The target is a DUF2442 domain-containing protein from Gammaproteobacteria.

Target sequence: MIKIIRIEPLEGKLLRLYFSDASHGDYDLQPLIARHTELVQPLTDDNYFKRCYLELGALCWPNGLELSPANIHRKLAERQLLRYEEKVA

Starting nanobody, numbered sequentially along the chain: QVQLVESGGGLVQPGGSLRLSCAASGFTLRSSNMVWVRQAPGKGPEWIAVIHRDGSTYPTDSTKGRFTISRDNAKNTLYLQMTSLKPEDTALYYCAKADGATGRFSYRGPGTQVTVSS

The predicted pose of the binder on its target:
């Protein structure tokens, strides 16, 4: 099962996500935020956006928004945005 | 079939208390991020409180300190304890699953009416 193991906030709405398969990629949340739905609207505030956290390997925010690590991984792979690292000890 | 059924609403005086229940069937509450949402007449839905799968809770600012979300995993039931109720809390209250795929609330029940009036 693909899980996120670390989150690094970058500029704007970009998060560097590290996955359990030793890959990482920069995931841009702006397209999701632009849907203007109930769960994503608070992410327009930068301070709230930075409150993201991991729960059971999934990317979460305090209002109950949870994004599937497998779906994010697949989206990054489809756009050739995943980088695989072999430096995990 | 997935089903959520709310109960416990009613007429209550300002300053009063109420406990809402949301009985779930067809899925396990413990495995989902669950939310209480309210909708007053002529307004859009407003999330009130969230309980994450890991049991952590997050109240919205307008009800912080007055409303407490909890769950009983053995009964597969979600609760909202409401205190210090105000006329502004008058709304239809329902529970829902937070759905990351759509960014919306899903599996919402029909709701239970809370009316706060003298």
């Amino acid at each position: 099962m693909i899980k996120i193991i670390r989150i690094e906030p970058l500029e704007g709405k970009l998060l560097r996500l590290y996955f359990s398969d030793a890959s990482h990629g920069d995931y841009d949340l702006q397209p999701l935020i632009a849907r203007h739905t109930e769960l994503v609207q608070p992410l327009t505030d930068d301070n709230y956006f930075k409150r993201c956290y991991l729960e059971l390997g999934a990317l979460c925010w305090p209002n109950g928004l949870e994004l599937s690590p497998a779906n994010i991984h697949r989206k990054l792979a489809e756009r050739q945005l995943l980088r695989y690292e072999e430096k995990v000890a | 079939q997935v089903q959520l059924v709310e109960s416990g609403g009613g007429l209550v005086q300002p300053g009063g208390s109420l406990r809402l229940s949301c009985a779930a069937s067809g899925f396990t509450l413990r495995s989902s991020n669950m939310v209480w949402v309210r909708q007053a007449p002529g307004k859009g839905p407003e999330w009130i409180a969230v309980i994450h799968r890991d049991g952590s809770t997050y109240p919205t600012d307008s009800t912080k300190g007055r409303f407490t979300i909890s769950r009983d995993n053995a009964k597969n039931t979600l609760y909202l304890q409401m205190t210090s109720l105000k006329p502004e809390d008058t709304a239809l209250y329902y529970c829902a699953k937070a759905d990351g795929a759509t960014g919306r609330f899903s599996y919402r029940g029909p709701g239970t009416q809370v009316t706060v009036s003298s």

All structures and outcomes are computed predictions, with no laboratory measurement behind them.

## Mutant 1: CDR1 and CDR2

The nanobody receives histidine in place of Asn33, tyrosine in place of His52, lysine in place of Arg53 and histidine in place of Asp54. Originally, Asn33 hydrogen-bonds to target Gly64 and Glu66, His52 bonds to target Tyr53, Arg53 forms a salt bridge with target Glu66, and Asp54 sits against target Glu55. Predicted engagement is reduced relative to the current lead, the starting design. No reliable pose emerges, and the four effects cannot be separated.

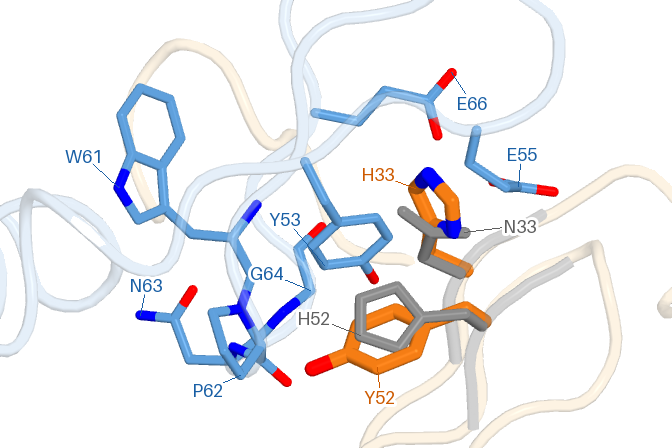
Tyrosine in place of His52 and histidine in place of Asn33, overlaid on the starting pose near target Tyr53 and Glu66, with old side chains gray, new ones orange and target residues blue. These views use one predicted model apiece and draw its polar contacts as dashes; the text counts only contacts that most of the models share.

## Mutant 2: position 50

Methionine in place of Val50 lengthens a CDR2 side chain that rests on target Asn63 and Gly64. If this edit goes ahead, the current lead is expected to remain the better binder. The mutant's placement is uncertain, so contacts offer no explanation.

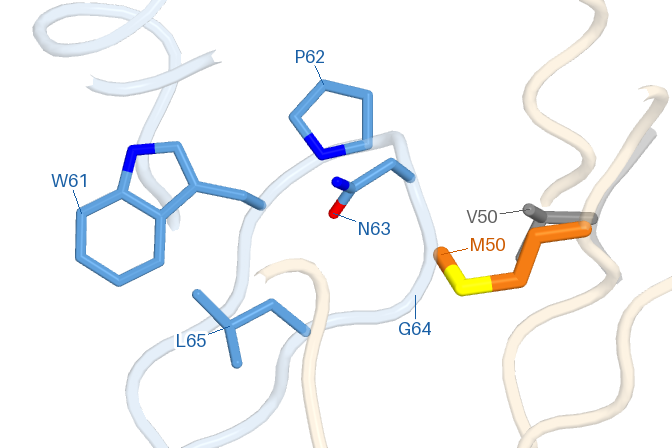
Methionine in place of Val50, overlaid on the starting pose near target Asn63 and Gly64.

## Mutant 3: position 50

Phenylalanine in place of Val50 puts a ring at the same contact with target Asn63 and Gly64. Predicted affinity stands below that of the current lead. No dependable pose results, though this version of the interface may accommodate extra bulk poorly.

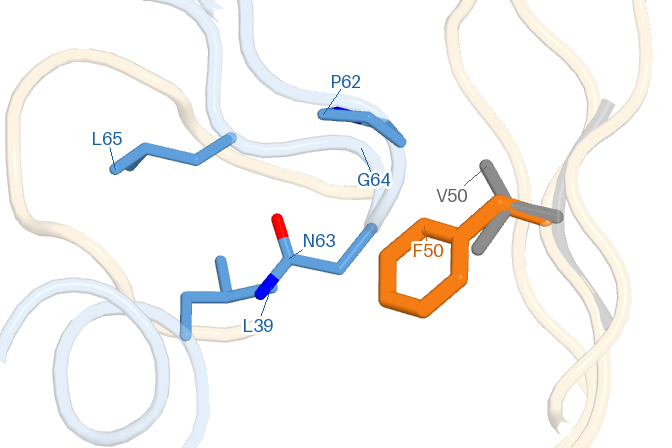
Phenylalanine in place of Val50, overlaid on the starting pose near target Pro62, Asn63 and Gly64.

## Mutant 4: CDR2 and CDR3

This mutant has proline in place of Arg53, valine in place of Tyr58, threonine in place of Asp99 and alanine in place of Gly103. On the target, the old residues respectively pair with Glu66, rest on Pro62, graze Leu39, and hydrogen-bond to Thr37 and Leu39. The computed outcome for engagement is a loss. The binding geometry is unresolved, and no single edit can be blamed.

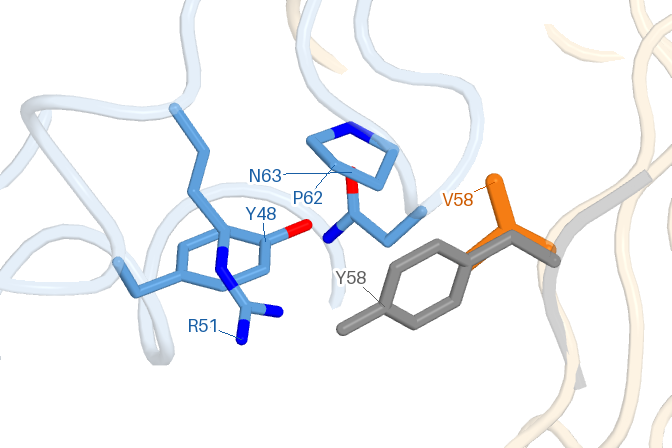
Valine in place of Tyr58, overlaid on the starting pose near target Tyr48 and Pro62.

## Mutant 5: position 52

Phenylalanine in place of His52 changes a CDR2 ring that both packs against and hydrogen-bonds to target Tyr53. Modelled engagement is reduced relative to the current lead. The pose is uncertain, but phenylalanine's lack of hydrogen-bonding side-chain atoms may matter.

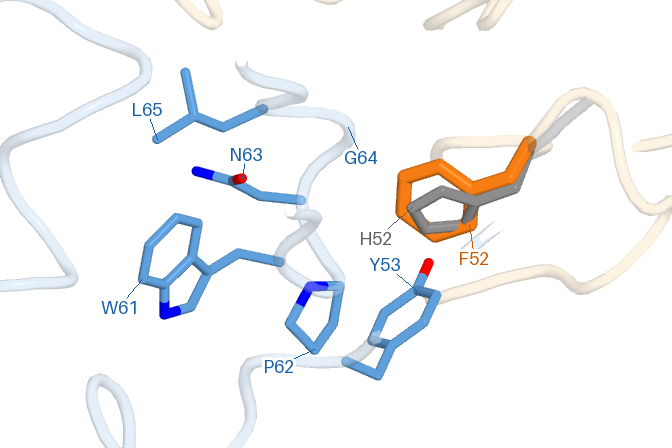
Phenylalanine in place of His52, overlaid on the starting pose near target Tyr53.

## Mutant 6: position 100

Asparagine in place of Gly100 adds a side chain where CDR3 skims target Leu65, Glu66 and Leu67. With this edit made, the current lead is predicted to stay the better binder. Without a trustworthy pose, the cause remains open.

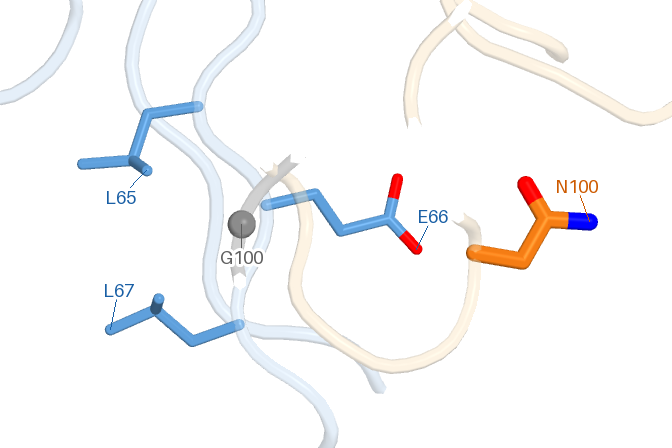
Asparagine in place of Gly100, overlaid on the starting pose near target Leu65, Glu66 and Leu67.

## Mutant 7: CDR3

CDR3 receives methionine in place of Gly100, tyrosine in place of Gly103, threonine in place of Arg104 and tyrosine in place of Phe105. Beforehand, Gly100 skims the target, Gly103 makes backbone hydrogen bonds to target Thr37 and Leu39, Arg104 rests on target Thr37, and Phe105 lies against target Glu38 and Leu39. Predicted affinity stands far above that of the current lead, and all four edits carry forward.

Binder Tyr103 keeps the backbone bonds and packs among target Leu32, Arg35, Thr37, Val40, Leu65 and Leu67. Met100 contacts target Leu39, Leu65 and Glu66, Tyr105 adds hydrogen bonds to target Glu38 and Asn63, and Thr104 makes little contact. Covering this largely hydrophobic surface probably helps, although this mutant isolates no edit.

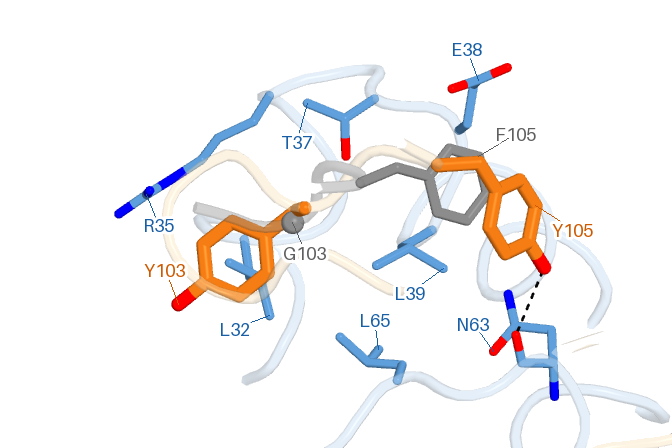
Tyrosines in place of Gly103 and Phe105, with target Leu32, Thr37, Glu38, Leu39 and Asn63.

## Mutant 8: position 103

Glycine in place of Tyr103 removes the ring lying among target Leu32, Val40, Leu65 and Leu67. The predicted outcome is a large loss of engagement against the current lead. Backbone hydrogen bonds persist, but the ring's packing disappears and binder Met100 loses its packing against target Leu39. This side chain therefore seems to supply much of the preceding gain.

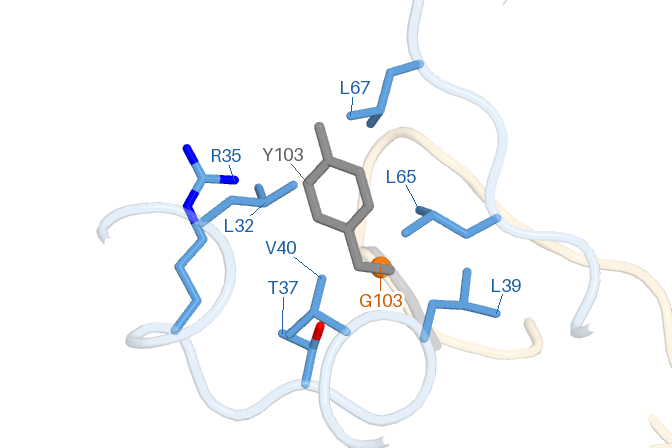
Glycine in place of Tyr103, with target Leu32, Val40, Leu65 and Leu67.

## Mutant 9: position 53

Tyrosine in place of Arg53 changes the CDR2 residue that forms a salt bridge with target Glu66. Computed engagement is reduced relative to the current lead. The new tyrosine touches and hydrogen-bonds to that glutamate, while binder His52 and Tyr58 lose some packing. Gains elsewhere, including a salt bridge from binder Asp61 to target Arg51, apparently fail to offset the lost packing and charge pairing.

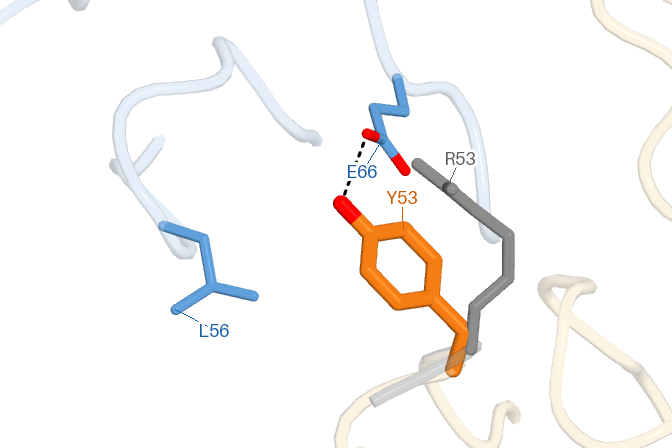
Tyrosine in place of Arg53, with target Leu56 and Glu66.

## Mutant 10: position 103

Glutamine in place of Tyr103 puts an amide where the ring meets target Leu32, Val40, Leu65 and Leu67. If the edit goes ahead, the current lead is expected to remain the stronger binder. Glutamine retains the backbone bonds and adds a hydrogen bond to target Thr37, but packs only against that residue. Polar bonding appears a poor substitute for covering the hydrophobic patch.

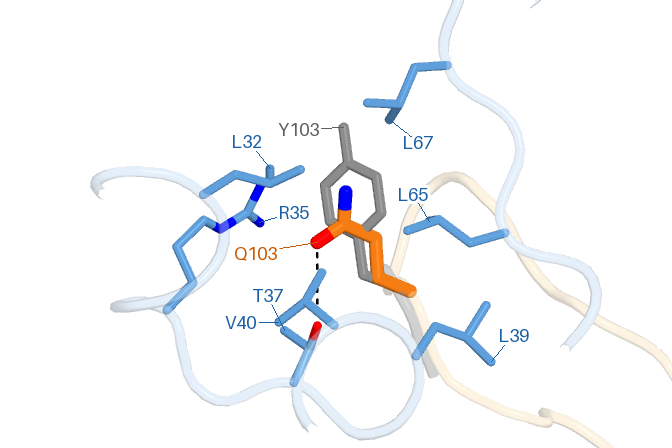
Glutamine in place of Tyr103, with target Leu32, Thr37 and Val40.

## Mutant 11: CDR2 and CDR3

The edits are arginine in place of Ser56, phenylalanine in place of Tyr58, glutamate in place of Tyr103 and phenylalanine in place of Tyr105. On the target, the old residues respectively hydrogen-bond to Glu55, rest on Tyr53 and Pro62, cover the hydrophobic patch, and bond to Glu38 and Asn63. Predicted affinity stands far below that of the current lead. No reliable pose results; placing charge against the patch is a plausible cause, but is not tested alone.

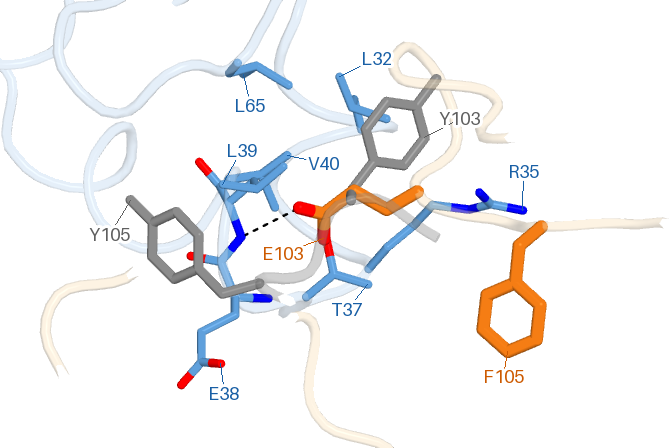
Glutamate in place of Tyr103 and phenylalanine in place of Tyr105, with target Leu32, Glu38, Leu39 and Val40.

## Mutant 12: position 104

Arginine in place of Thr104 restores the starting residue where CDR3 only brushes target Thr37, Glu38 and Leu39. The modelled outcome for engagement is essentially no change, and threonine stays. Arginine rests on target Thr37, while binder His52 switches from target Tyr53 to Glu66. The earlier edit at this position probably contributes little.

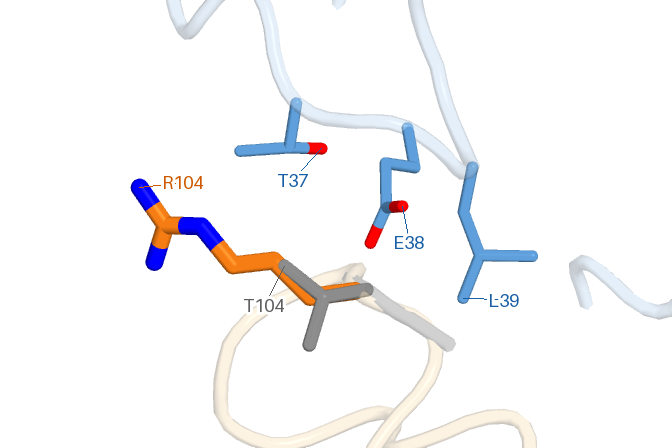
Arginine in place of Thr104, with target Thr37, Glu38 and Leu39.

## Mutant 13: position 50

Methionine in place of Val50 is tested again, with the valine now only grazing target Tyr53, Pro62 and Gly64. Predicted engagement is improved relative to the current lead, and the edit carries forward. Methionine packs against target Pro62, Asn63 and Gly64. Binder Tyr58 gains a hydrogen bond to target Glu55, and binder His52 leaves target Tyr53 for Leu56 and Glu66. Since the same edit is unfavorable in mutant 2, the longer side chain may help only once CDR3 anchors the complex.

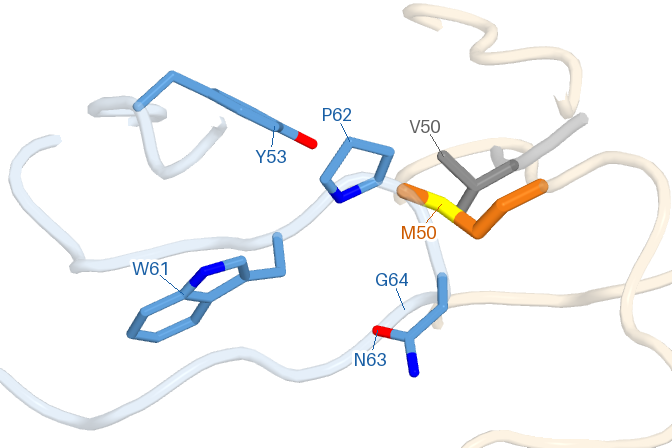
Methionine in place of Val50, with target Pro62, Asn63 and Gly64.

## Mutant 14: position 54

Serine in place of Asp54 removes a negative charge from CDR2 where it meets target Glu55 and Leu56. With this edit, the current lead is predicted to be outperformed, and the mutant replaces it. Serine keeps both contacts and hydrogen-bonds to target Glu55, probably exchanging repulsion between two acids for a favorable polar interaction.

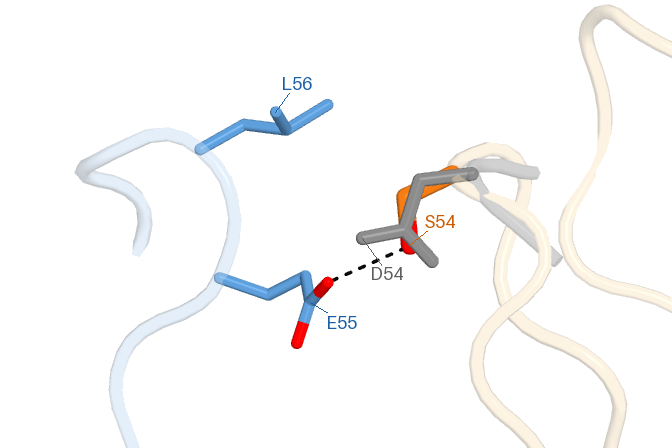
Serine in place of Asp54, with target Glu55 and Leu56.

## Mutant 15: position 100

Glutamine in place of Met100 alters a CDR3 residue lying against target Leu39, Leu65 and Glu66. Predicted affinity stands about level with that of the current lead, which keeps methionine. Glutamine gives up packing against target Leu39 but hydrogen-bonds to the backbone of target Gly64 and Glu66, seemingly an even trade.

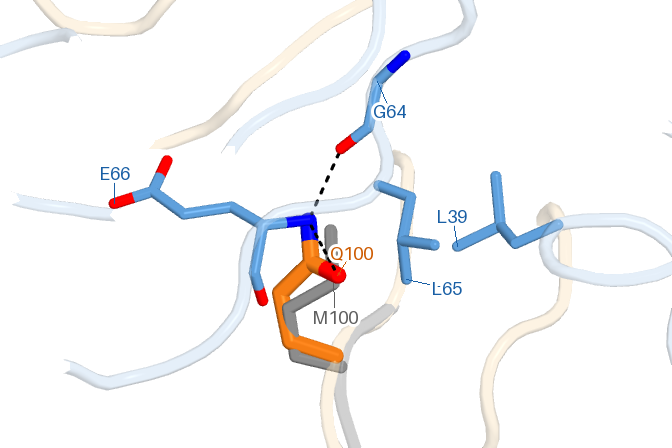
Glutamine in place of Met100, with target Leu39, Gly64, Leu65 and Glu66.

## Mutant 16: position 104

Asparagine in place of Thr104 changes the light contact with target Thr37, Glu38 and Leu39. The computed outcome for engagement is no appreciable change, so the edit is not kept. Asparagine touches target Glu38 and bonds to its backbone, which may merely replace a bond to water.

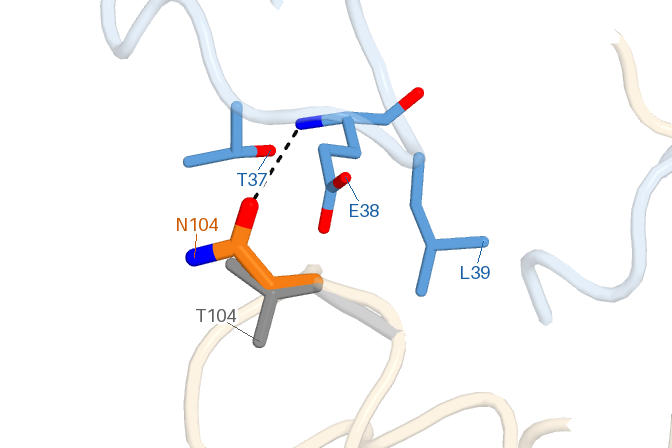
Asparagine in place of Thr104, with target Thr37, Glu38 and Leu39.

## Mutant 17: position 103

Methionine in place of Tyr103 exchanges the ring on the target's hydrophobic patch for a flexible nonpolar chain. If the edit goes ahead, the current lead is expected to be roughly matched; tyrosine stays. Methionine preserves the backbone bonds and reaches target Leu32, Thr37 and Val40. Set beside glycine and glutamine, it suggests that hydrophobic bulk matters more than aromaticity.

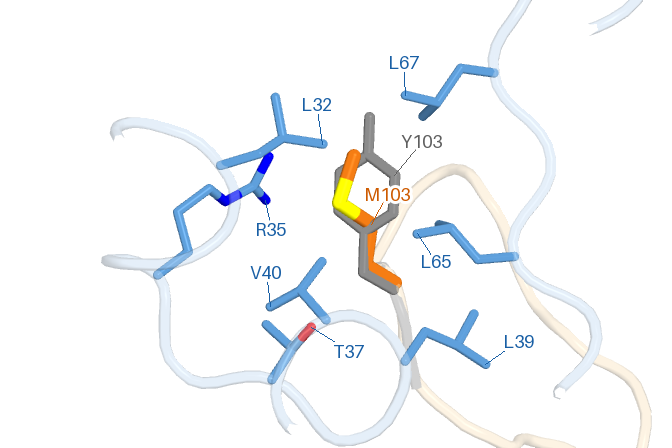
Methionine in place of Tyr103, with target Leu32, Thr37 and Val40.

## Overall best design

Mutant 14 ranks highest, with a confidently modelled interface and predicted binding far better than that of the start. It differs from the start by Met50, Ser54, Met100, Tyr103, Thr104 and Tyr105.

Final sequence: QVQLVESGGGLVQPGGSLRLSCAASGFTLRSSNMVWVRQAPGKGPEWIAMIHRSGSTYPTDSTKGRFTISRDNAKNTLYLQMTSLKPEDTALYYCAKADMATYTYSYRGPGTQVTVSS

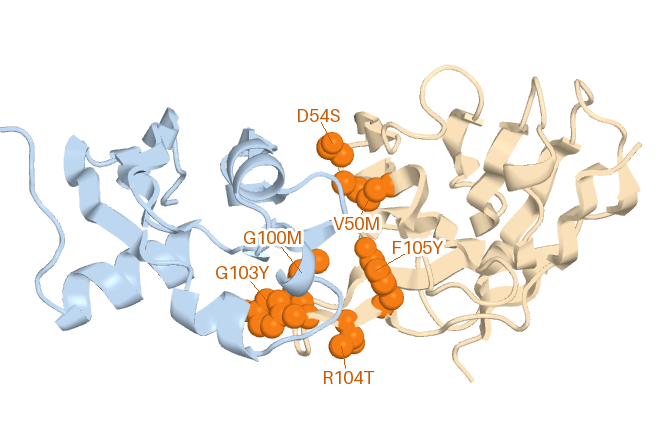
The final complex, with the target pale blue, the binder pale orange and side chains that differ from the start as orange spheres.

## What the predictions favor

Above all, the predictions favor a large hydrophobic side chain at binder position 103, either tyrosine or methionine, covering the patch around target Leu32 and Val40 while its backbone bonds to target Thr37 and Leu39. Binder position 100 accepts methionine or glutamine, and 104 accepts threonine, arginine or asparagine.

In CDR2, they favor arginine at 53 opposite target Glu66, a small neutral hydrogen-bond donor at 54 beside target Glu55, and histidine over phenylalanine at 52. Methionine at 50 is favored only alongside the remodelled CDR3. Binder Asn33, Ser56, Tyr58 and Tyr105 supply further hydrogen bonds, and Trp47 and Ala98 add packing, though none is tested alone.

The predictions argue against glycine or glutamine at binder position 103, losing the salt bridge at 53, an acid at 54, and added bulk at 50 while the hydrophobic patch remains uncovered.